The target is shikimate kinase from Nitratidesulfovibrio vulgaris, possibly a single domain of it.

Target sequence: MGSEVCRVFLIGGRASGKSTVGRALAARLGWDFADTDAMVTRRAGCDIATLVAERGWDAFRDMESDALRDAAARERVVVATGGGMVLRAENRALLREAGVTVFLSLPVEVVAARLARNPEHGQRPSLTGKAVADEVADVMRERAPLYAEAARHVVRGDAPVACIVEDITALLAFS

Starting binder, a minibinder of 63 residues: MTVEELIRKYLKDPNSPYFDLAIKMYSALIYREDPEKKLKEIEEYAKKYGLEEFFYKVLRIAQ

Co-folded model of the target and the binder:
Amino acid sequence: MGSEVCRVFLIGGRASGKSTVGRALAARLGWDFADTDAMVTRRAGCDIATLVAERGWDAFRDMESDALRDAAARERVVVATGGGMVLRAENRALLREAGVTVFLSLPVEVVAARLARNPEHGQRPSLTGKAVADEVADVMRERAPLYAEAARHVVRGDAPVACIVEDITALLAFS
Amino acid sequence: MTVEELIRKYLKDPNSPYFDLAIKMYSALIYREDPEKKLKEIEEYAKKYGLEEFFYKVLRIAQ
């Protein structure tokens, strides 16, 4: 039996289900749940789009890094992170060092379909589904090395939530 | 072609069936803790998703 794991971080792109899986995993482990995007919006008093529009990306990324550091100081916590958490080297180092980081991976077409079903996106779709899927692929191509650098484990996110949680739990015992 | 070059090739192709396995293998290059346990995990993943041919190709190159 190895060292006991006391923090799990979930990373992955938009629509990967990090919060849904994270809440279920936390319940399964009897742990707390934290969502760094929710921490940022609570602290800013507005949503992330408004924060970025009024104060810029650097302000958001600073608050995002602060939220990660605060979550990483807790014990027995599952932390869902934003899709861009891995962009800063200091965040990747913390994700490697403070616990077990799991990348929730979805096929590009699954992500694109989930984004299209968003009521806001479904009511105002892009010109083509290919454009959405191409954008998803481009973002993932750029970020894949960063996700791979930060993640100790990769789990498929295109399964029922209970199955994903069992896969993660098995990996934690195996770690 | 090196193991790292092969892995990086598939990291650039999110539509590839080998993409997730490439991420797992790249992560293993970086963490380097408990390599036997990590390889077993990657092998089990490869078996689960029918990706054994790629996994064993990488191992053969690494020898």

Every structure and every outcome below is a prediction model's view of the interface, not a laboratory measurement.

### Trial 1: S27K + I30H

Both mutations fall on helix 2 of the binder, and the baseline is the starting design. Ser27 uses its side chain to hydrogen-bond to the backbone of the target's Ala151. Ile30 lies against the target's Glu149.

Computationally, the binder carrying S27K + I30H binds far less favorably than the baseline, which stays as it was. Neither new side chain can be placed with confidence. A likely factor is size and charge at position 27, where a long, charged lysine replaces a small serine, but the pair does not show which mutation does the harm.

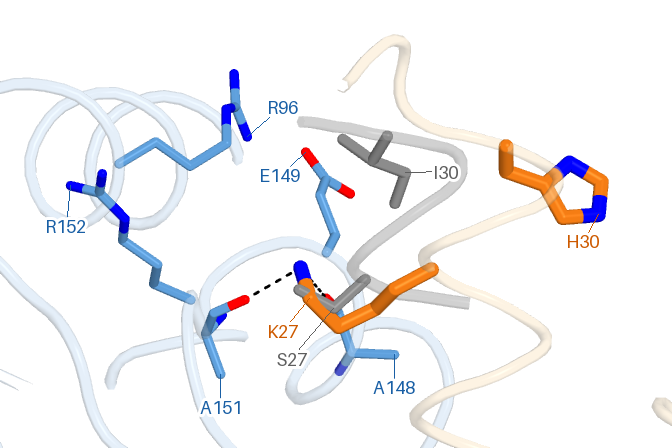
Close-up of S27K + I30H, with the old side chains in gray, the new ones in orange and the target's Arg96, Ala148, Glu149, Ala151 and Arg152 in blue. The close-ups each come from a single predicted structure, whose polar contacts are dashed; the text counts only contacts that most of the models share.

### Trial 2: K24A + I30M

Helix 2 changes again. Lys24 of the binder rests on the target's Val154, and Ile30 is once more the residue against Glu149.

The K24A + I30M variant is predicted to be a stronger binder than the baseline. Both mutations are carried forward. Ala24 makes only slight contact with Val154, while Met30 keeps the contact with Glu149. Elsewhere, the binder's Tyr45 now packs against Val154, and its Lys37 comes near the target's Arg152, a pairing of like charges. Perhaps Val154, being nonpolar, is better served without a lysine beside it, though the two mutations were not separated.

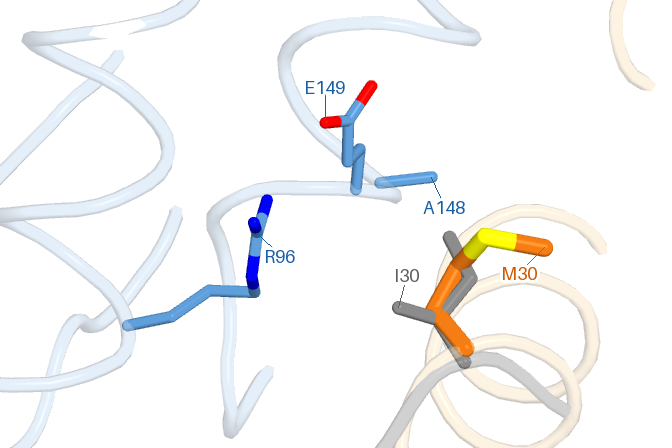
Close-up of I30M beside the target's Arg96, Ala148 and Glu149.

### Trial 3: D20H

Asp20, on helix 2 of the binder, forms a salt bridge with the target's Arg156, packs against the same residue and hydrogen-bonds to the target's Ser105.

Given D20H, the binder will likely bind the target worse, so the mutation is dropped. His20 keeps the hydrogen bond to Ser105 and touches more of the target, packing against Ser105, Leu106, Pro107 and Arg156. The binder's Glu41 also gains a hydrogen bond to the target's His153, while Tyr45 loses Val154. What is missing is the salt bridge: histidine has no negative charge to offer Arg156, and this probably outweighs the added contact.

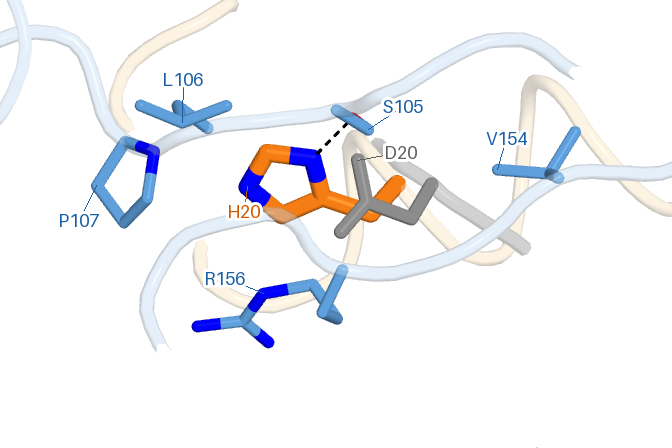
Close-up of D20H with the target's Ser105, Leu106, Pro107, Val154 and Arg156.

### Trial 4: I23W + K38W

Ile23, on helix 2, packs into a nonpolar patch made by the target's Phe103, Ala148 and Val154. Lys38, on helix 3, hydrogen-bonds through its side chain to the backbone of the target's Arg152, although the two side chains carry like charges.

Set against the baseline, the I23W + K38W variant is predicted to be a far weaker binder of the target, and the baseline stands. The model settles on no reliable position for either tryptophan. Tryptophan is much larger than isoleucine and may not fit where Ile23 sat, but the change at Lys38 could be equally to blame.

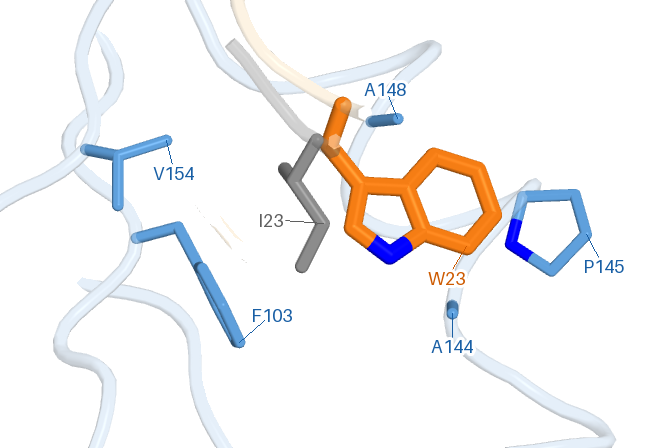
Close-up of I23W, laid onto the baseline's pose, with the target's Phe103, Ala144, Pro145, Ala148 and Val154.

### Trial 5: F19Y + Y31F

These two helix 2 mutations are opposites: one adds a hydroxyl group to an aromatic ring and the other removes one. Phe19 packs against the target's Met140 and Ala144. Tyr31 packs against the target's Arg96, Ala151 and Arg152.

Computationally, the binder carrying F19Y + Y31F binds much less favorably than the baseline, so neither mutation is kept. Both new side chains lack a dependable position. A polar hydroxyl may be unwelcome beside Met140 and Ala144, but this trial alone cannot assign the loss.

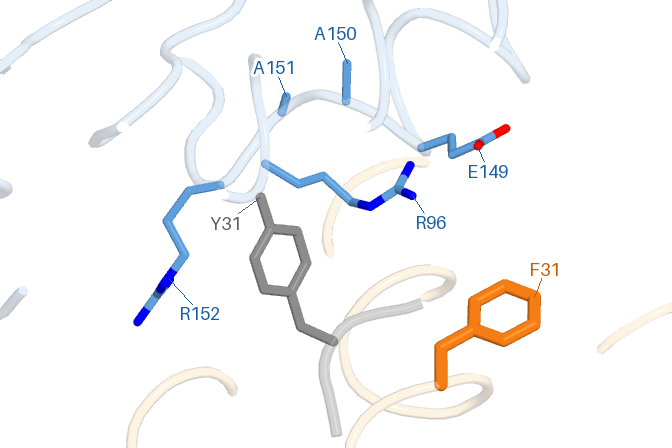
Close-up of Y31F, laid onto the baseline's pose, with the target's Arg96, Glu149, Ala150, Ala151 and Arg152.

### Trial 6: Y26W + Y31K

Tyr26, on helix 2, packs against the target's Pro145 and Ala148. Tyr31 is again the residue against Arg96, Ala151 and Arg152.

The Y26W + Y31K variant is predicted to be a weaker binder than the baseline, which is retained. Trp26 keeps Ala148 but loses Pro145. Lys31 gains a side-chain hydrogen bond to the backbone of Ala151 and gives up the packing around it. One plausible cost is charge, since a lysine here sits in a neighborhood that includes two target arginines. The share owed to Y26W is unknown.

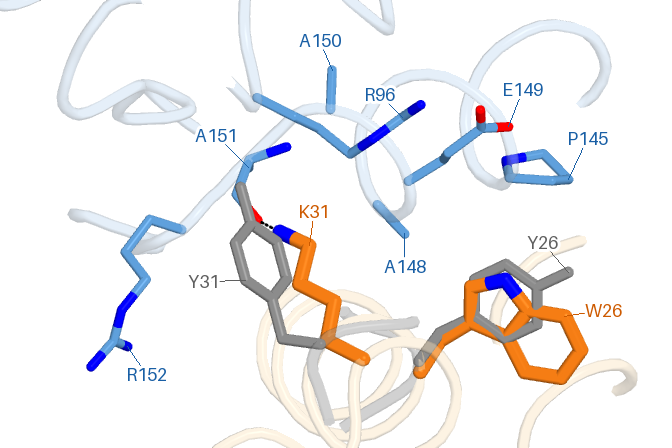
Close-up of Y26W + Y31K with the target's Arg96, Pro145, Ala148, Glu149, Ala150, Ala151 and Arg152.

### Trial 7: P14H

Pro14 lies in the loop after helix 1 of the binder and packs against the target's Ala137, Met140 and Arg141.

Given P14H, the binder will likely bind the target far worse, and proline stays. His14 has no confidently predicted placement. With only one mutation, the loss belongs to this position. Histidine is more polar than proline and, near Arg141, brings no negative charge in compensation, which may be part of the reason.

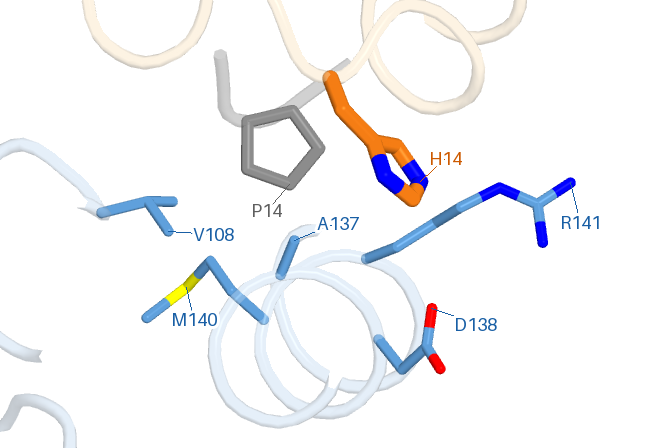
Close-up of P14H, laid onto the baseline's pose, with the target's Val108, Ala137, Asp138, Met140 and Arg141.

### Trial 8: L11F + F19I

Leu11, on helix 1, makes only light contact with the target's Arg141 and Ala144. Phe19, on helix 2, packs against Met140 and Ala144.

Set against the baseline, the L11F + F19I variant is predicted to be a far weaker binder of the target. The baseline does not change. Neither replacement settles into a trustworthy pose. Isoleucine is nonpolar like phenylalanine but smaller and not aromatic, so it may fill the space beside Met140 less well; the larger residue at position 11 could also contribute.

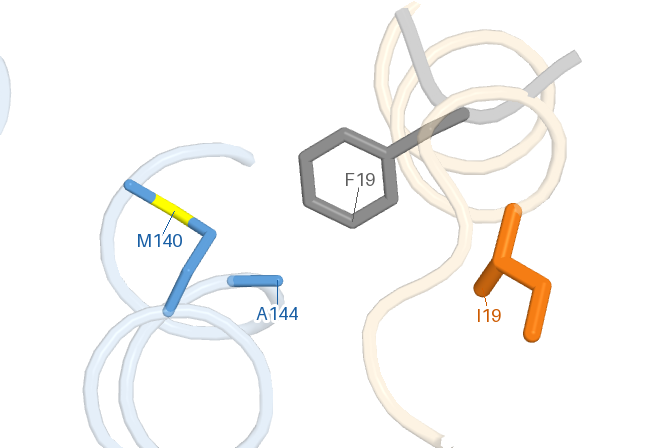
Close-up of F19I, laid onto the baseline's pose, with the target's Met140 and Ala144.

### Trial 9: I23H + K48R

Ile23 again faces the target's Phe103, Ala148 and Val154. Lys48, on helix 3, forms a salt bridge with the target's Asp167.

Computationally, the binder carrying I23H + K48R binds far less favorably than the baseline, and both mutations are discarded. The model is unsure where either new side chain goes. Arginine keeps the positive charge that Asp167 calls for, so the polar histidine in a nonpolar patch is the easier suspect, though not a proven one.

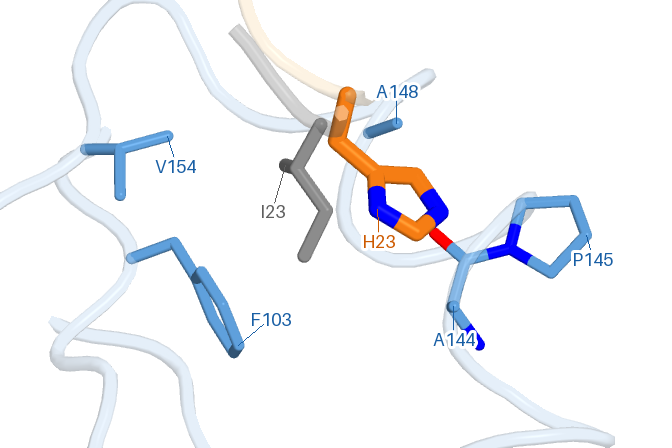
Close-up of I23H, laid onto the baseline's pose, with the target's Phe103, Ala144, Pro145, Ala148 and Val154.

### Trial 10: Y31F

Here Tyr31 changes alone. In the baseline it packs against the target's Arg96, Ala151 and Arg152.

The Y31F variant is predicted to be a much stronger binder than the baseline, and it is carried forward with K24A and I30M. Phe31 now packs against Ala148 and Glu149. Nearby, the binder's Arg32 hydrogen-bonds to the backbone of Ala151 while sitting close to the like-charged Arg152, and Lys38 hydrogen-bonds to the target's His153. Lys37 and Lys38 are no longer crowded against Arg152, though Met30 loses Glu149. Less crowding of like charges may help, but the contacts do not fully explain so large a gain. The result also clarifies Trial 5: since Y31F helps by itself in the same baseline, adding F19Y is what spoils that pair.

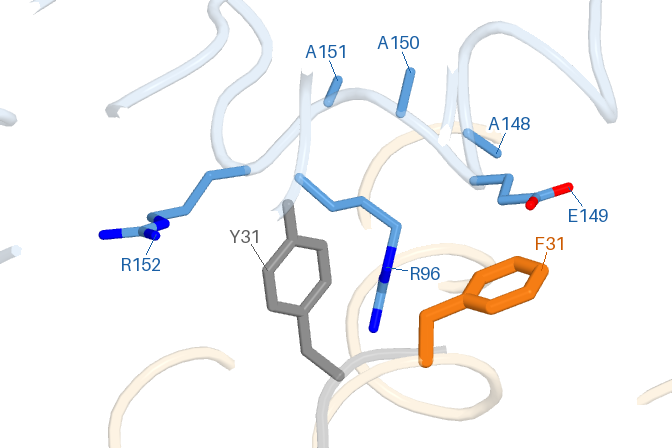
Close-up of Y31F with the target's Arg96, Ala148, Glu149, Ala150, Ala151 and Arg152.

### Trial 11: P17F + Y45E

Pro17, in the loop before helix 2, lightly touches the target's Arg156. Tyr45, on helix 3, packs against Val154.

Given P17F + Y45E, the binder will likely bind the target far worse, so the baseline holds. Neither new side chain has a reliable predicted position. Glutamate puts a charge where an aromatic ring had covered a nonpolar valine, a reasonable explanation that the accompanying P17F leaves unconfirmed.

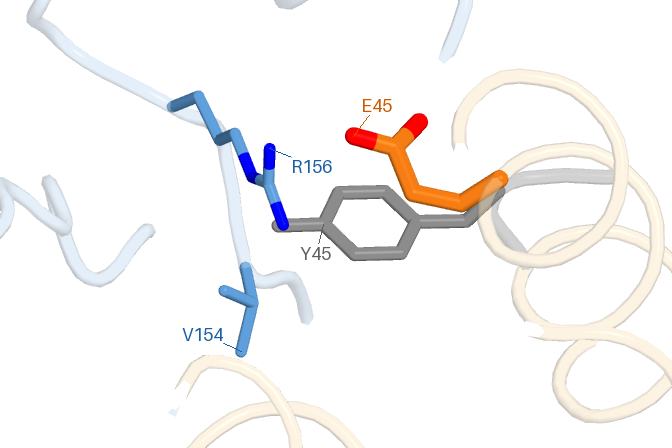
Close-up of Y45E, laid onto the baseline's pose, with the target's Val154 and Arg156.

### Trial 12: R32Y

Arg32 lies in the loop after helix 2. Its side chain hydrogen-bonds to the backbone of the target's Ala151 and packs against Arg152 despite the like charges.

Set against the baseline, the R32Y variant is predicted to be a far weaker binder of the target, and arginine remains. Tyr32 cannot be positioned with confidence. Removing a like charge from Arg152 might have been expected to help, so charge alone does not account for the result. The lost hydrogen bond is one candidate, but the contacts do not settle the matter.

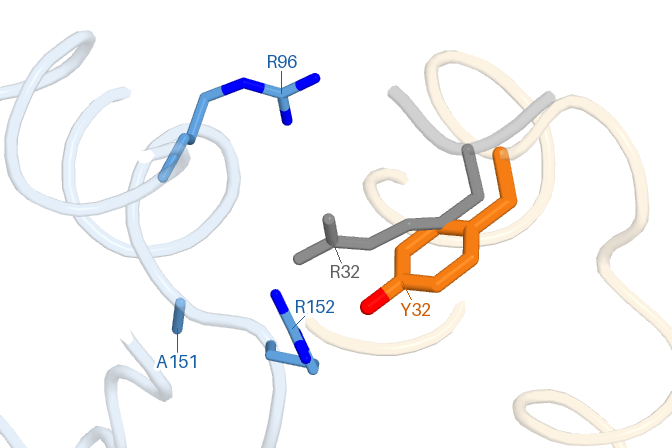
Close-up of R32Y, laid onto the baseline's pose, with the target's Arg96, Ala151 and Arg152.

### Trial 13: F31M + L51F

Phe31, on helix 2, packs against the target's Ala148 and Glu149. Leu51, on helix 4, has only a slight contact with Arg156.

Computationally, the binder carrying F31M + L51F binds far less favorably than the baseline, which is kept. Both replacements lack a confident pose. Methionine is nonpolar but has no aromatic ring, which may matter at position 31; the larger side chain at position 51 is an equally open possibility.

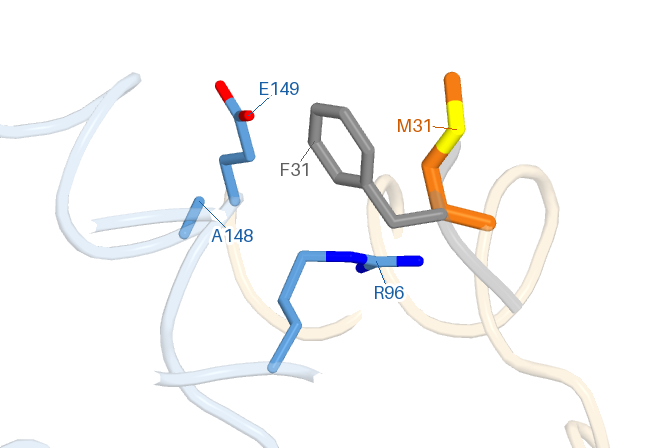
Close-up of F31M, laid onto the baseline's pose, with the target's Arg96, Ala148 and Glu149.

### Trial 14: F31M + K37R

Phe31 changes to methionine again, now with a different partner. Lys37, on helix 3, hydrogen-bonds through its side chain to the backbone of the target's Phe174.

The F31M + K37R variant is predicted to be a far weaker binder than the baseline, so neither mutation is adopted. Met31 makes only slight contact with Arg152, and Arg37 trades its bond to Phe174 for a place near Arg152, where like charges meet. Arg32 also loses its hydrogen bond to Ala151. The loss of the aromatic ring is again a likely factor, but F31M has never been tried alone.

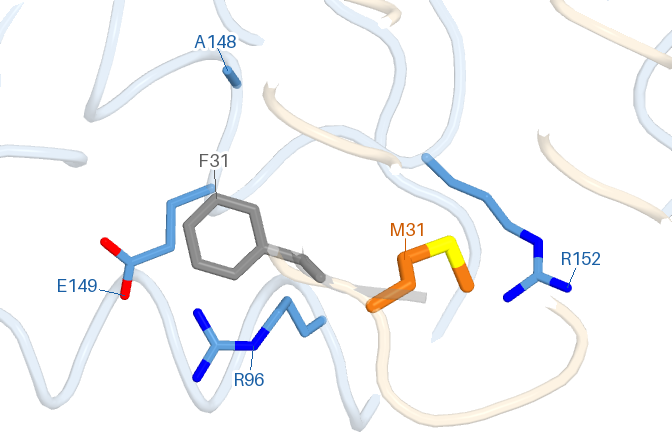
Close-up of F31M with the target's Arg96, Ala148, Glu149 and Arg152.

### Trial 15: M30I + F54L

Met30, on helix 2, and Phe54, on helix 4, both lack a steady contact with the target in the baseline. The first mutation restores the starting design's isoleucine.

Given M30I + F54L, the binder will likely bind the target better, and both mutations are carried forward. Ile30 packs against Glu149, while Leu54 still has no steady contact. Phe31 shifts from Ala148 to Ala151 and Arg152, and the binder's Glu33 forms a salt bridge with Arg152. Two contacts disappear: Lys12 packing on Arg141, and Arg32 bonding to the backbone of Ala151. The new pairing of opposite charges probably helps, but credit cannot be divided between the mutations.

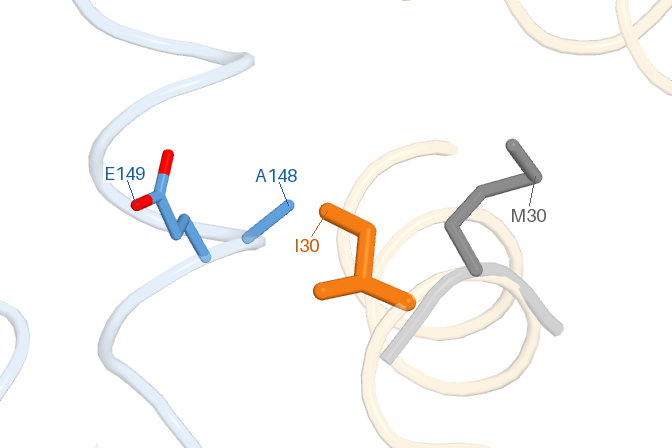
Close-up of M30I with the target's Ala148 and Glu149.

### Trial 16: D20N

Asp20 returns to the test, its salt bridge with the target's Arg156 intact in the baseline. Asparagine is nearly the same size but uncharged.

Set against the baseline, the D20N variant is predicted to be a far weaker binder of the target, and aspartate stays. Asn20 hydrogen-bonds to Ser105 and packs against Val154. Lys12 regains Arg141, while Ala24 loses Val154. As with histidine, polar contact survives but the salt bridge does not, which points to the negative charge as the feature that matters.

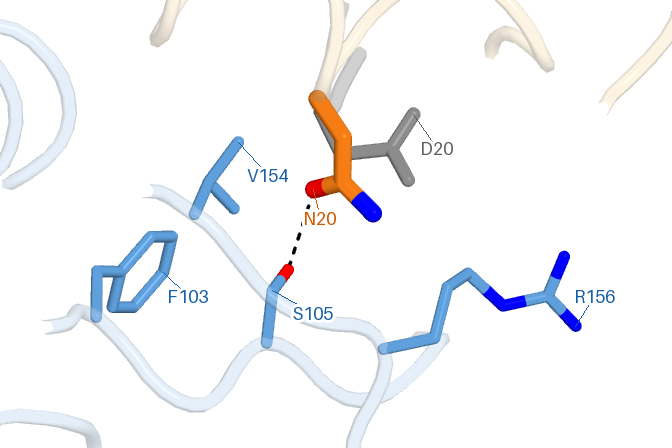
Close-up of D20N with the target's Phe103, Ser105, Val154 and Arg156.

### The final design

The overall best is the baseline from Trial 15. It differs from the starting design by K24A + Y31F + F54L, with isoleucine back at position 30, and is predicted to bind far better than that start.

Final binder: MTVEELIRKYLKDPNSPYFDLAIAMYSALIFREDPEKKLKEIEEYAKKYGLEELFYKVLRIAQ

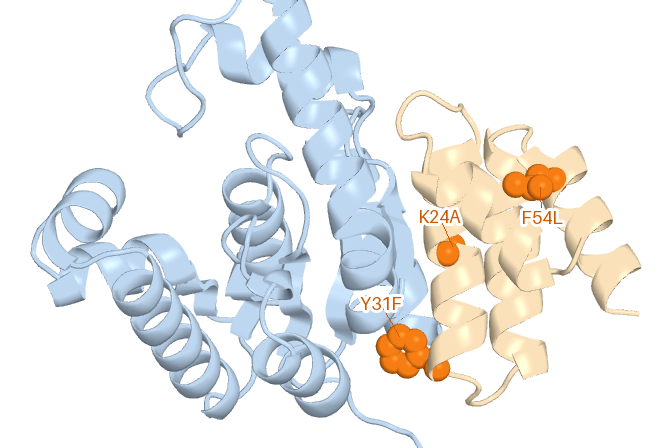
The whole final complex, with the target in pale blue, the binder in pale orange and the side chains that differ from the start as orange spheres.

### What this target wants from a binder

The predictions favor a binder whose helix 2 carries most of the interface. Position 20 needs a negative charge for the target's Arg156; both neutral asparagine and histidine fare worse there, each tested alone. Position 31 favors phenylalanine, the clearest single gain. Lysine and methionine appear there only in losing pairs, so the case against them is suggestive.

Nonpolar side chains suit the surface around Met140, Ala144, Ala148 and Val154. Phenylalanine at position 19 is favored over tyrosine, and probably over isoleucine. Isoleucine at position 23 looks best kept, since tryptophan and histidine both came with losses, though never alone. A small alanine at position 24 and a tyrosine at position 45 fit the same picture, with similar doubt. At position 30, isoleucine and methionine each appear in a winning pair.

Around this core, proline at position 14 and arginine at position 32 are worth preserving, as each single replacement was predicted to be far worse. Glu33 and Lys48 supply charges opposite to the target's Arg152 and Asp167. What to avoid is losing the negative charge that faces Arg156, placing polar groups against the nonpolar patch, and adding positive charge near Arg96 and Arg152 without a compensating contact.